# Substitutions in a minibinder for a colicin immunity protein

The target is a colicin immunity protein from Pseudomonadota, or possibly one domain of it: MKFDLQRRYESADDFFALEGSIVMKLSAGAAIEICERAAEQGLVVSRVEGGIWHFPGFEARLDCIWDGADPPVDSTAANQNNLAAADFIRAESNVHDVFVVTAPHMTGW

The starting design is an 83-residue minibinder: QPLPYDPEDYVPMLEKVDARPGYIYTEYTLYPRREDGTPDTSKPPIYVVQVRRPGKPPETVLVTPGKKPSEEEIRLSIRLFLQ

Computed backbone of the complex, before any changes:
């Protein structure tokens, strides 16, 4: 299955089904839900990068970058980390409307 | 060291993110900013590669006006930066 590189995705389920880590451009709502569900999917959020959507592309904003834990991490650490990522996106969503989430498996890249 | 371009005059469009143990690198295509804030894709871009280590600001490792760098040039620039 291929990503649509010109699309801002609005579904967390699409992220998990299509393995959207690193490449999928996401609405704030989807990105928040992804971070909140990521640990149960075996993932740790290592980076969030947000910005301004200019269809069909994404303006990156250097003031909207969050760095998280690198794997390996256990599920408790991953969940704490991932909830912090969700809080970051929630706080940024007033200004920024597109996000990319880097979420490797918690056991390793 | 000052950037070879004024960041307020350009829109950095995200091209690629790649994550490695200990760093993340990002490729941007910078287009001149129109008065309405949108990227002017009709003009020559600047290609930029940045490396970010966790908890630190991004550091630019490659800037190539007008010509897209090869993957080998990018990999070499990252390798030299990490030494």
């Amino acid at each position: 299955m291929k990503f649509d590189l010109q699309r801002r995705y609005e579904s967390a389920d699409d992220f998990f089904a299509l393995e959207g880590s690193i490449v999928m451009k996401l609405s704030a709502g989807a990105a928040i839900e992804i971070c909140e569900r990521a640990a149960e999917q075996g993932l740790v959020v290592s980076r969030v990068e947000g910005g301004i959507w200019h269809f069909p592309g994404f303006e990156a904003r250097l003031d909207c970058i969050w760095d998280g834990a690198d794997p390996p991490v256990d599920s408790t650490a991953a969940n704490q980390n991932n909830l912090a990522a969700a809080d970051f996106i929630r706080a940024e969503s007033n200004v920024h409307d597109v996000f990319v989430v880097t979420a490797p498996h918690m056991t390793g890249w | 060291q000052p950037l070879p371009y004024d960041p307020e005059d350009y829109v950095p469009m995200l091209e690629k993110v790649d994550a490695r143990p200990g760093y993340i690198y990002t490729e941007y295509t910078l287009y001149p900013r129109r008065e309405d804030g949108t990227p002017d894709t009709s003009k020559p871009p600047i290609y930029v590669v940045q490396v970010r280590r966790p908890g630190k600001p991004p550091e630019t490792v490659l800037v190539t006006p007008g010509k897209k760098p090869s993957e080998e040039e990018i990999r070499l620039s990252i390798r030299l930066f990490l030494q």

The target site includes strand residues S46, R47, E49, H54, G57, F58, E59, A60, I65, D67, V100 and T102, and loop residues S21, I22, V23, R61, L62, G68, D70, P104 and W109. It mixes charged side chains with hydrophobic patches.

Every structure and every effect on binding described here comes from computation, not experiment. Substitutions are always in the binder, and each variant is built on the current lead and compared with it. The first lead is the starting design, which cannot be placed reliably on the target.

## 1. P39A+R52T

I'm deciding whether to order P39A+R52T. Does it bind better or worse than the current lead?

Prediction: Worse; modelled binding drops. The binder loses a rigid loop proline and a positive charge on its third strand. Neither design docks convincingly, so contacts cannot show which loss matters. The starting design stays the lead.

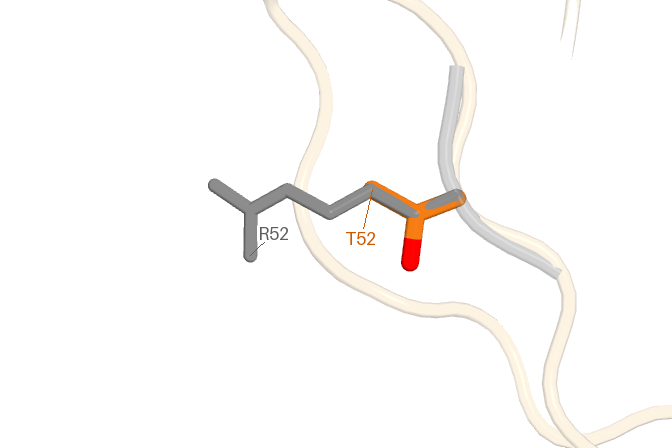
R52T, with the old binder overlaid on the new pose (old side chain gray, new one orange, target residues blue, though none is near enough to draw here). In every panel, a dashed line is a polar contact in that particular model; some don't hold up in repeat predictions, and the text doesn't count them.

## 2. A19I+R52Y

What is the expected effect of A19I+R52Y on binding?

Prediction: It is expected to diminish binding. The binder's first strand gains a bulkier hydrophobic group, and its R52 becomes a neutral aromatic residue. Placement remains uncertain, leaving the cause open, and the pair is dropped.

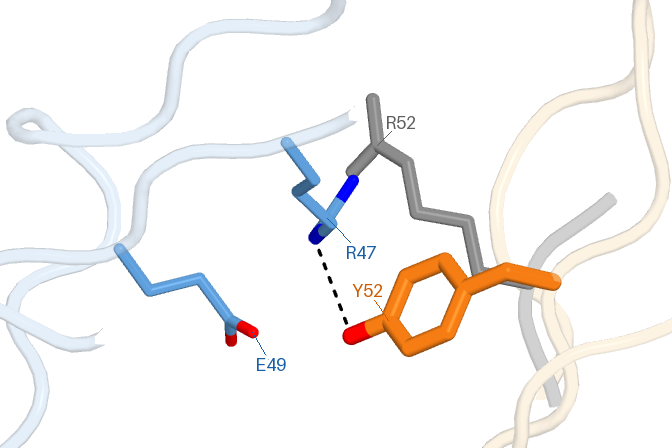
R52Y with target R47 and E49, the old binder overlaid on the new pose.

## 3. M13L+R52F

Before I put M13L+R52F on the order sheet, does it hurt binding?

Prediction: Yes, predicted binding suffers, and the lead stands. A branched side chain replaces the flexible methionine on the binder's first strand, with no dependable pose to interpret. Every variant so far removes binder R52, which suggests that the arginine is useful, although each also carries another change.

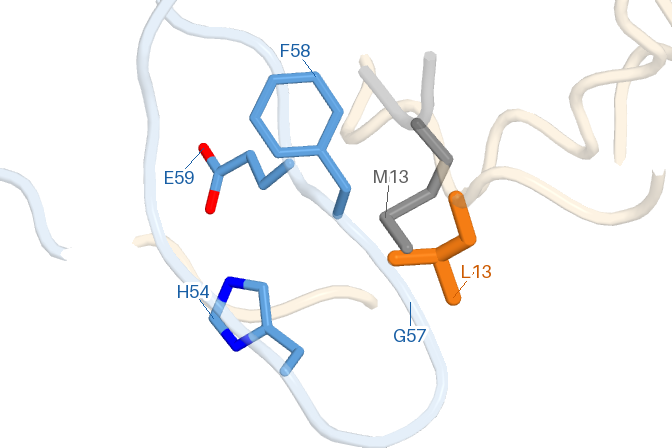
M13L with target H54, G57, F58 and E59.

## 4. P12E+L14K

Is it true that P12E+L14K would leave binding unaffected?

Prediction: No, binding is expected to drop. Both substitutions put charges at nonpolar positions on the binder's first strand. Burying a charge is generally costly, but the docking is too uncertain to show that happening here. Neither is kept.

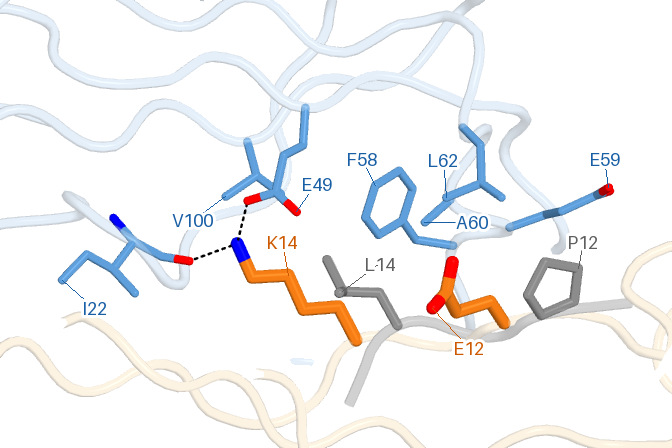
P12E+L14K with target I22, E49, F58, E59, A60, L62 and V100.

## 5. P12E

Would the P12E variant bind less well than the current lead?

Prediction: Yes, less well in the model, so it is set aside. Glutamate at binder position 12 is therefore unfavorable even without L14K. It restores the backbone NH that proline lacks, yet no trustworthy pose emerges.

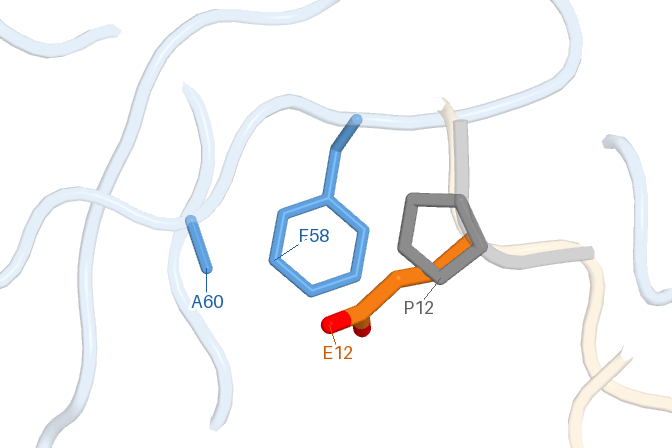
P12E with target F58 and A60, the old binder overlaid on the new pose.

## 6. G22S

If I order G22S, should I expect better or worse binding?

Prediction: Neither; computed binding is about the same. Serine adds a small polar group to a binder loop and makes no lasting contact with the target, which fits a neutral result. The lead keeps its glycine.

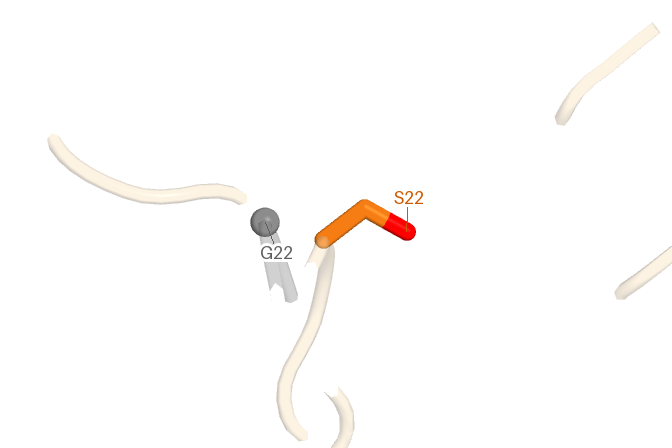
G22S, with the old binder overlaid on the new pose and no target residue near enough to draw.

## 7. I24R

In short, what should I24R do to binding?

Prediction: It is expected to have essentially no effect. A long, positive side chain replaces a hydrophobic one on the binder's second strand, but the binder's position is unresolved with either. The lead is unchanged.

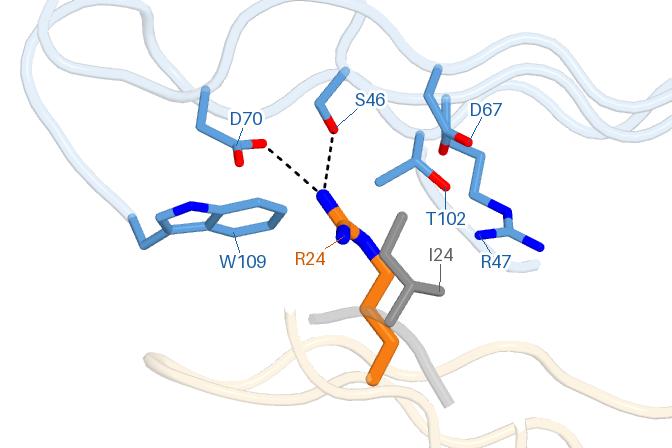
I24R with target S46, R47, D67, D70, T102 and W109.

## 8. R33P

Does R33P hurt binding to the target?

Prediction: Yes, modelled binding suffers, so binder R33 stays. Proline removes a charge from this loop and restricts its backbone. Either could be responsible, and there are no reliable contacts to distinguish them.

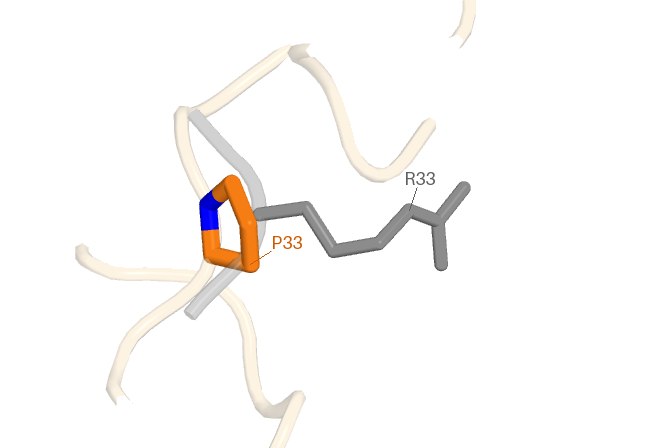
R33P, with the old binder overlaid on the new pose and no target residue near enough to draw.

## 9. T26V+R52L+R53D

Would T26V+R52L+R53D leave binding as it is?

Prediction: No, predicted binding falls, and the variant is discarded. The binder loses a hydroxyl on its second strand, the charge at the end of its third, and the neighboring loop arginine, which becomes acidic. A more negative binder may suit this acid-rich site poorly, but without a credible pose that is only an inference.

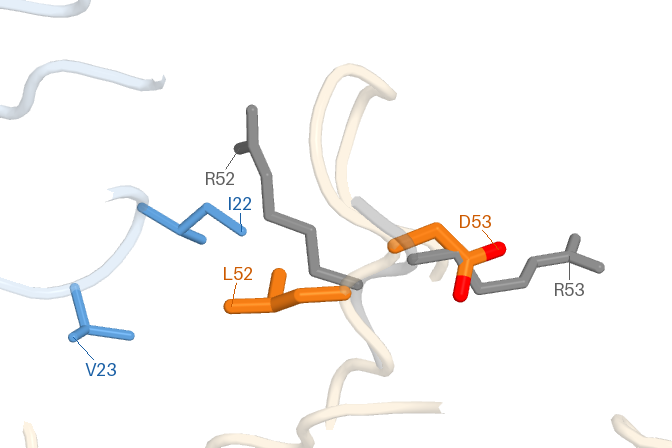
R52L+R53D with target I22 and V23, the old binder overlaid on the new pose.

## 10. P12V+Y28V

Would P12V+Y28V bind less well than the current lead?

Prediction: Yes, it is expected to bind less well. Valine generally suits strands, but on the binder's second strand it removes the ring and hydroxyl of Y28. Docking stays ambiguous and the two effects cannot be separated, so the lead stands.

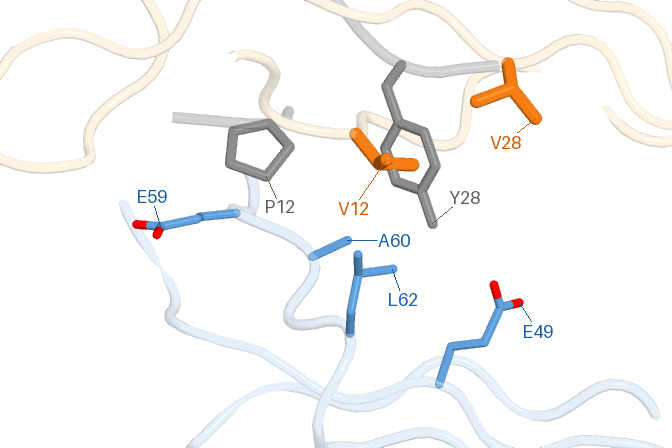
P12V+Y28V with target E49, E59, A60 and L62.

## 11. A19V+R20F

I'm considering A19V+R20F. Does it bind better or worse?

Prediction: Neither; it is about the same in the model. The end of the binder's first strand becomes more hydrophobic, yet no definite binding arrangement appears. The starting design remains the lead.

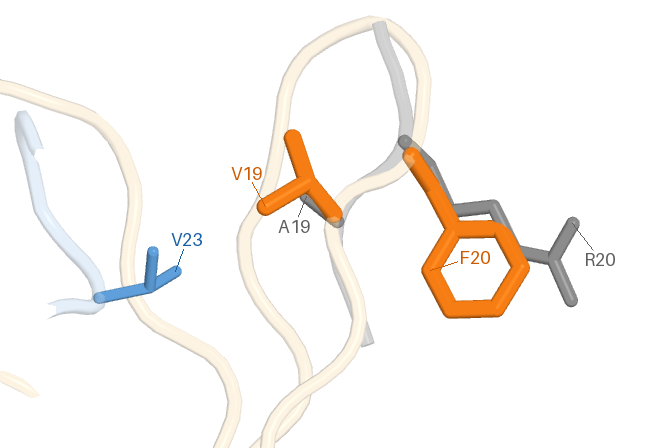
A19V+R20F with target V23, the old binder overlaid on the new pose.

## 12. P12Y

For my report, what is the expected effect of P12Y?

Prediction: It is expected to enhance binding, and the variant becomes the current lead. The previously unplaced binder now docks, and its Y12 forms a backbone-to-backbone hydrogen bond with target A60, the kind that pairs neighboring strands.

Proline interferes with such pairing, but removing it cannot be the whole explanation: glutamate here fared worse, as did valine alongside Y28V. Tyrosine's large, uncharged ring probably contributes something of its own.

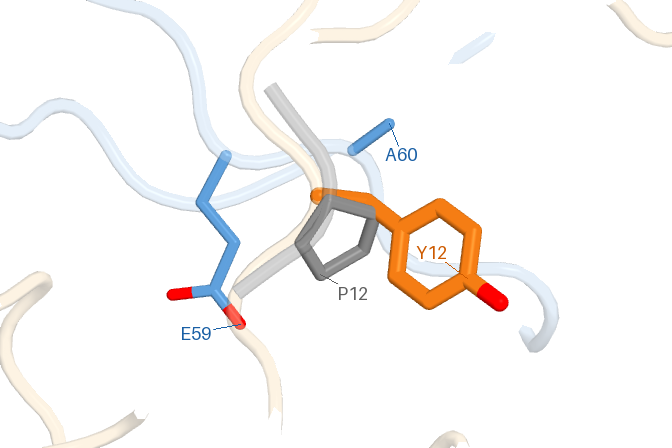
P12Y with target E59 and A60.

## 13. V17T+P65E

Before I order V17T+P65E, does it hurt binding?

Prediction: No, it is predicted to help, and both substitutions join the lead. On the binder's first strand, V17 rested against target I22, whereas T17 forms a backbone hydrogen bond with it. Threonine keeps valine's branched shape while adding polarity. Position 65, on the binder's fourth strand, has no persistent target contact in either form.

Binder K16 and D18 also come to lie against target I22, and binder L14 meets target E49. Binder A19 loses contact with target W109, as does binder R52 with target R47. A better-seated first strand is a plausible explanation, though neither substitution is tested alone.

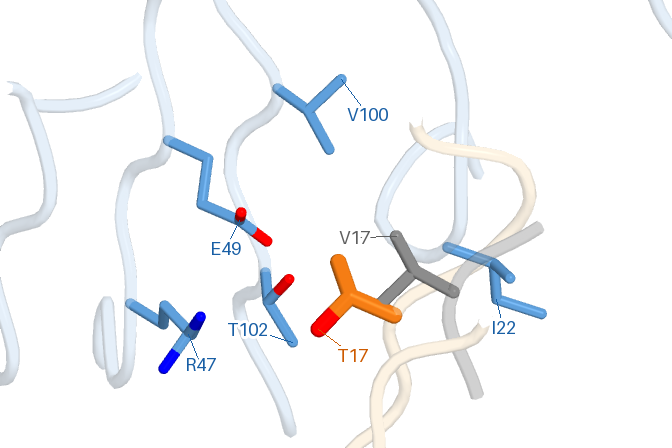
V17T with target I22, R47, E49, V100 and T102.

## 14. E15M+P39Q

Is binding unaffected by E15M+P39Q?

Prediction: No, computed binding drops, and the lead stands. Position 15, on the binder's first strand, only grazes target V23 as either glutamate or methionine. Binder P39 sat against target H54, while glutamine scarcely reaches it. Contacts between binder M13 and target H54, and between binder D18 and target I22, also disappear. Proline's compact ring may support the histidine better than a flexible amide does, although E15M could share the blame.

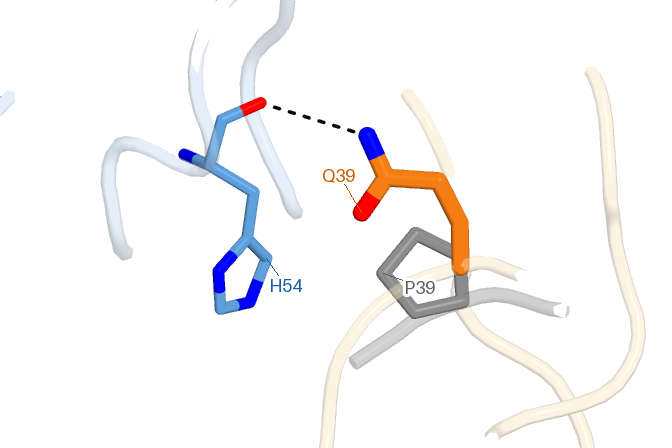
P39Q with target H54.

## 15. T17N+D18L+P21L

Would T17N+D18L+P21L bind less well than the current lead?

Prediction: Yes, far less well in the model, and it is dropped. In the lead, binder T17 bonds to the backbone of target I22, binder D18 leans on the same residue, and binder loop residue P21 lies against target W109. The variant can no longer be placed reliably. Asparagine favors strands less than threonine, and leucine lacks proline's rigidity, so this stretch may lose its shape. No single substitution can be blamed.

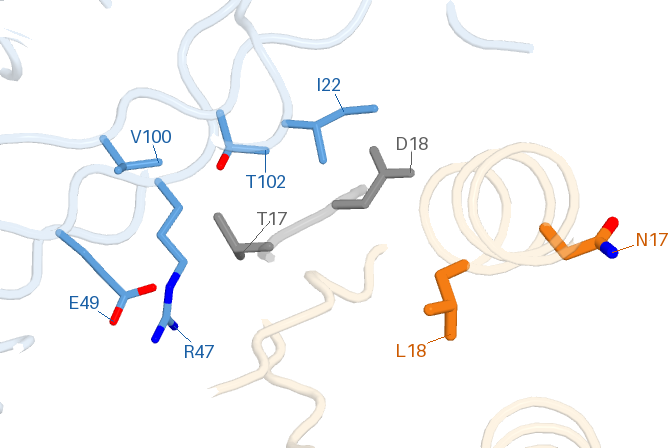
T17N+D18L with target I22, R47, E49, V100 and T102, the variant overlaid on the earlier design's pose.

## 16. P4L+T38S+I78V

I'm weighing an order for P4L+T38S+I78V. Does it bind better or worse?

Prediction: Far better; modelled binding improves greatly, making this the current lead. The substituted residues' own contacts do not explain the gain. Binder positions 4, in a loop, and 78, in the helix, hold no consistent target contact before or after. Binder loop residue T38 nestled against target H54, and the smaller serine only brushes it.

Elsewhere, binder L14 gains contact with target V23, and binder Y28 hydrogen-bonds to target R47. Binder D18 leaves target I22, and binder I24 leaves target S46 and R47. Together, the substitutions may let the binder settle slightly differently.

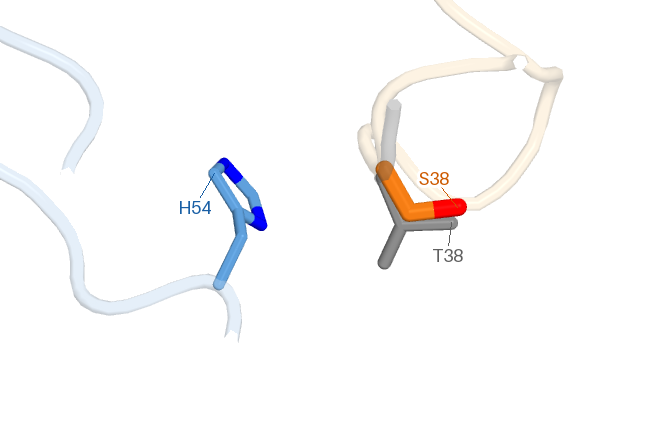
T38S with target H54.

## 17. L14I+Y28R

What effect on binding should I expect from L14I+Y28R?

Prediction: It is expected to diminish binding sharply, so the lead is retained. Binder L14 fitted among target V23, E49, F58 and V100 and bonded to the backbone of F58. Binder Y28 hydrogen-bonded to target R47 and E49. With both replaced, the pose becomes unreliable.

Isoleucine branches nearer the backbone and may fit leucine's space poorly. Arginine could pair with target E49 but might be repelled by target R47, whereas a neutral hydroxyl suits both. Either change could account for the loss.

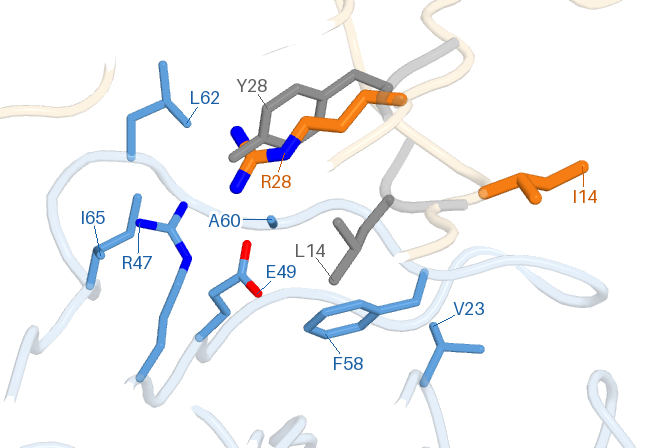
L14I+Y28R with target V23, R47, E49, F58, A60, L62 and I65, the variant overlaid on the earlier design's pose.

## The final design

The best design overall is variant 16, carrying P4L+P12Y+V17T+T38S+P65E+I78V. It has a confidently modelled interface and is predicted to bind far better than the starting design.

Its sequence is: QPLLYDPEDYVYMLEKTDARPGYIYTEYTLYPRREDGSPDTSKPPIYVVQVRRPGKPPETVLVTEGKKPSEEEIRLSVRLFLQ

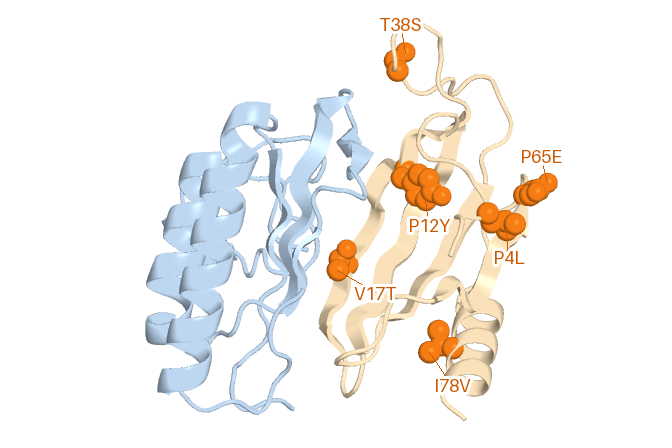
The whole final complex, with the target pale blue, the binder pale orange and side chains that differ from the start as orange spheres.

## What this target wants from a binder

The predictions favor a binder strand that pairs with the target's backbone, through binder Y12 to target A60, binder L14 to target F58 and binder T17 to target I22. Its side chains complete the fit. Binder Y12 lies against target L62, and binder M13 spreads over target H54, G57, F58 and E59. Binder L14 occupies the largely hydrophobic patch around target V23, F58 and V100, while the small, polar binder T17 hydrogen-bonds to target E49. Of the substitutions kept, only P12Y has a benefit predicted in isolation.

Around that strand, the models favor polar partners for the target's charges. Binder Y28 hydrogen-bonds to target R47 and E49, and binder E8 forms a salt bridge with target R61. Binder R33 pairs with target E59, and binder R52 with target D67 and D70, although these arginines also lie near target R61 and R47, respectively. Binder prolines 7, 21, 39 and 54 supply compact surfaces for target L62, W109, H54 and D70, in that order.

The predictions disfavor proline or glutamate at binder position 12 and proline at 33. They also caution against replacing binder M13, L14, T17, P21, Y28, P39 or R52, although those losses all come from combined substitutions.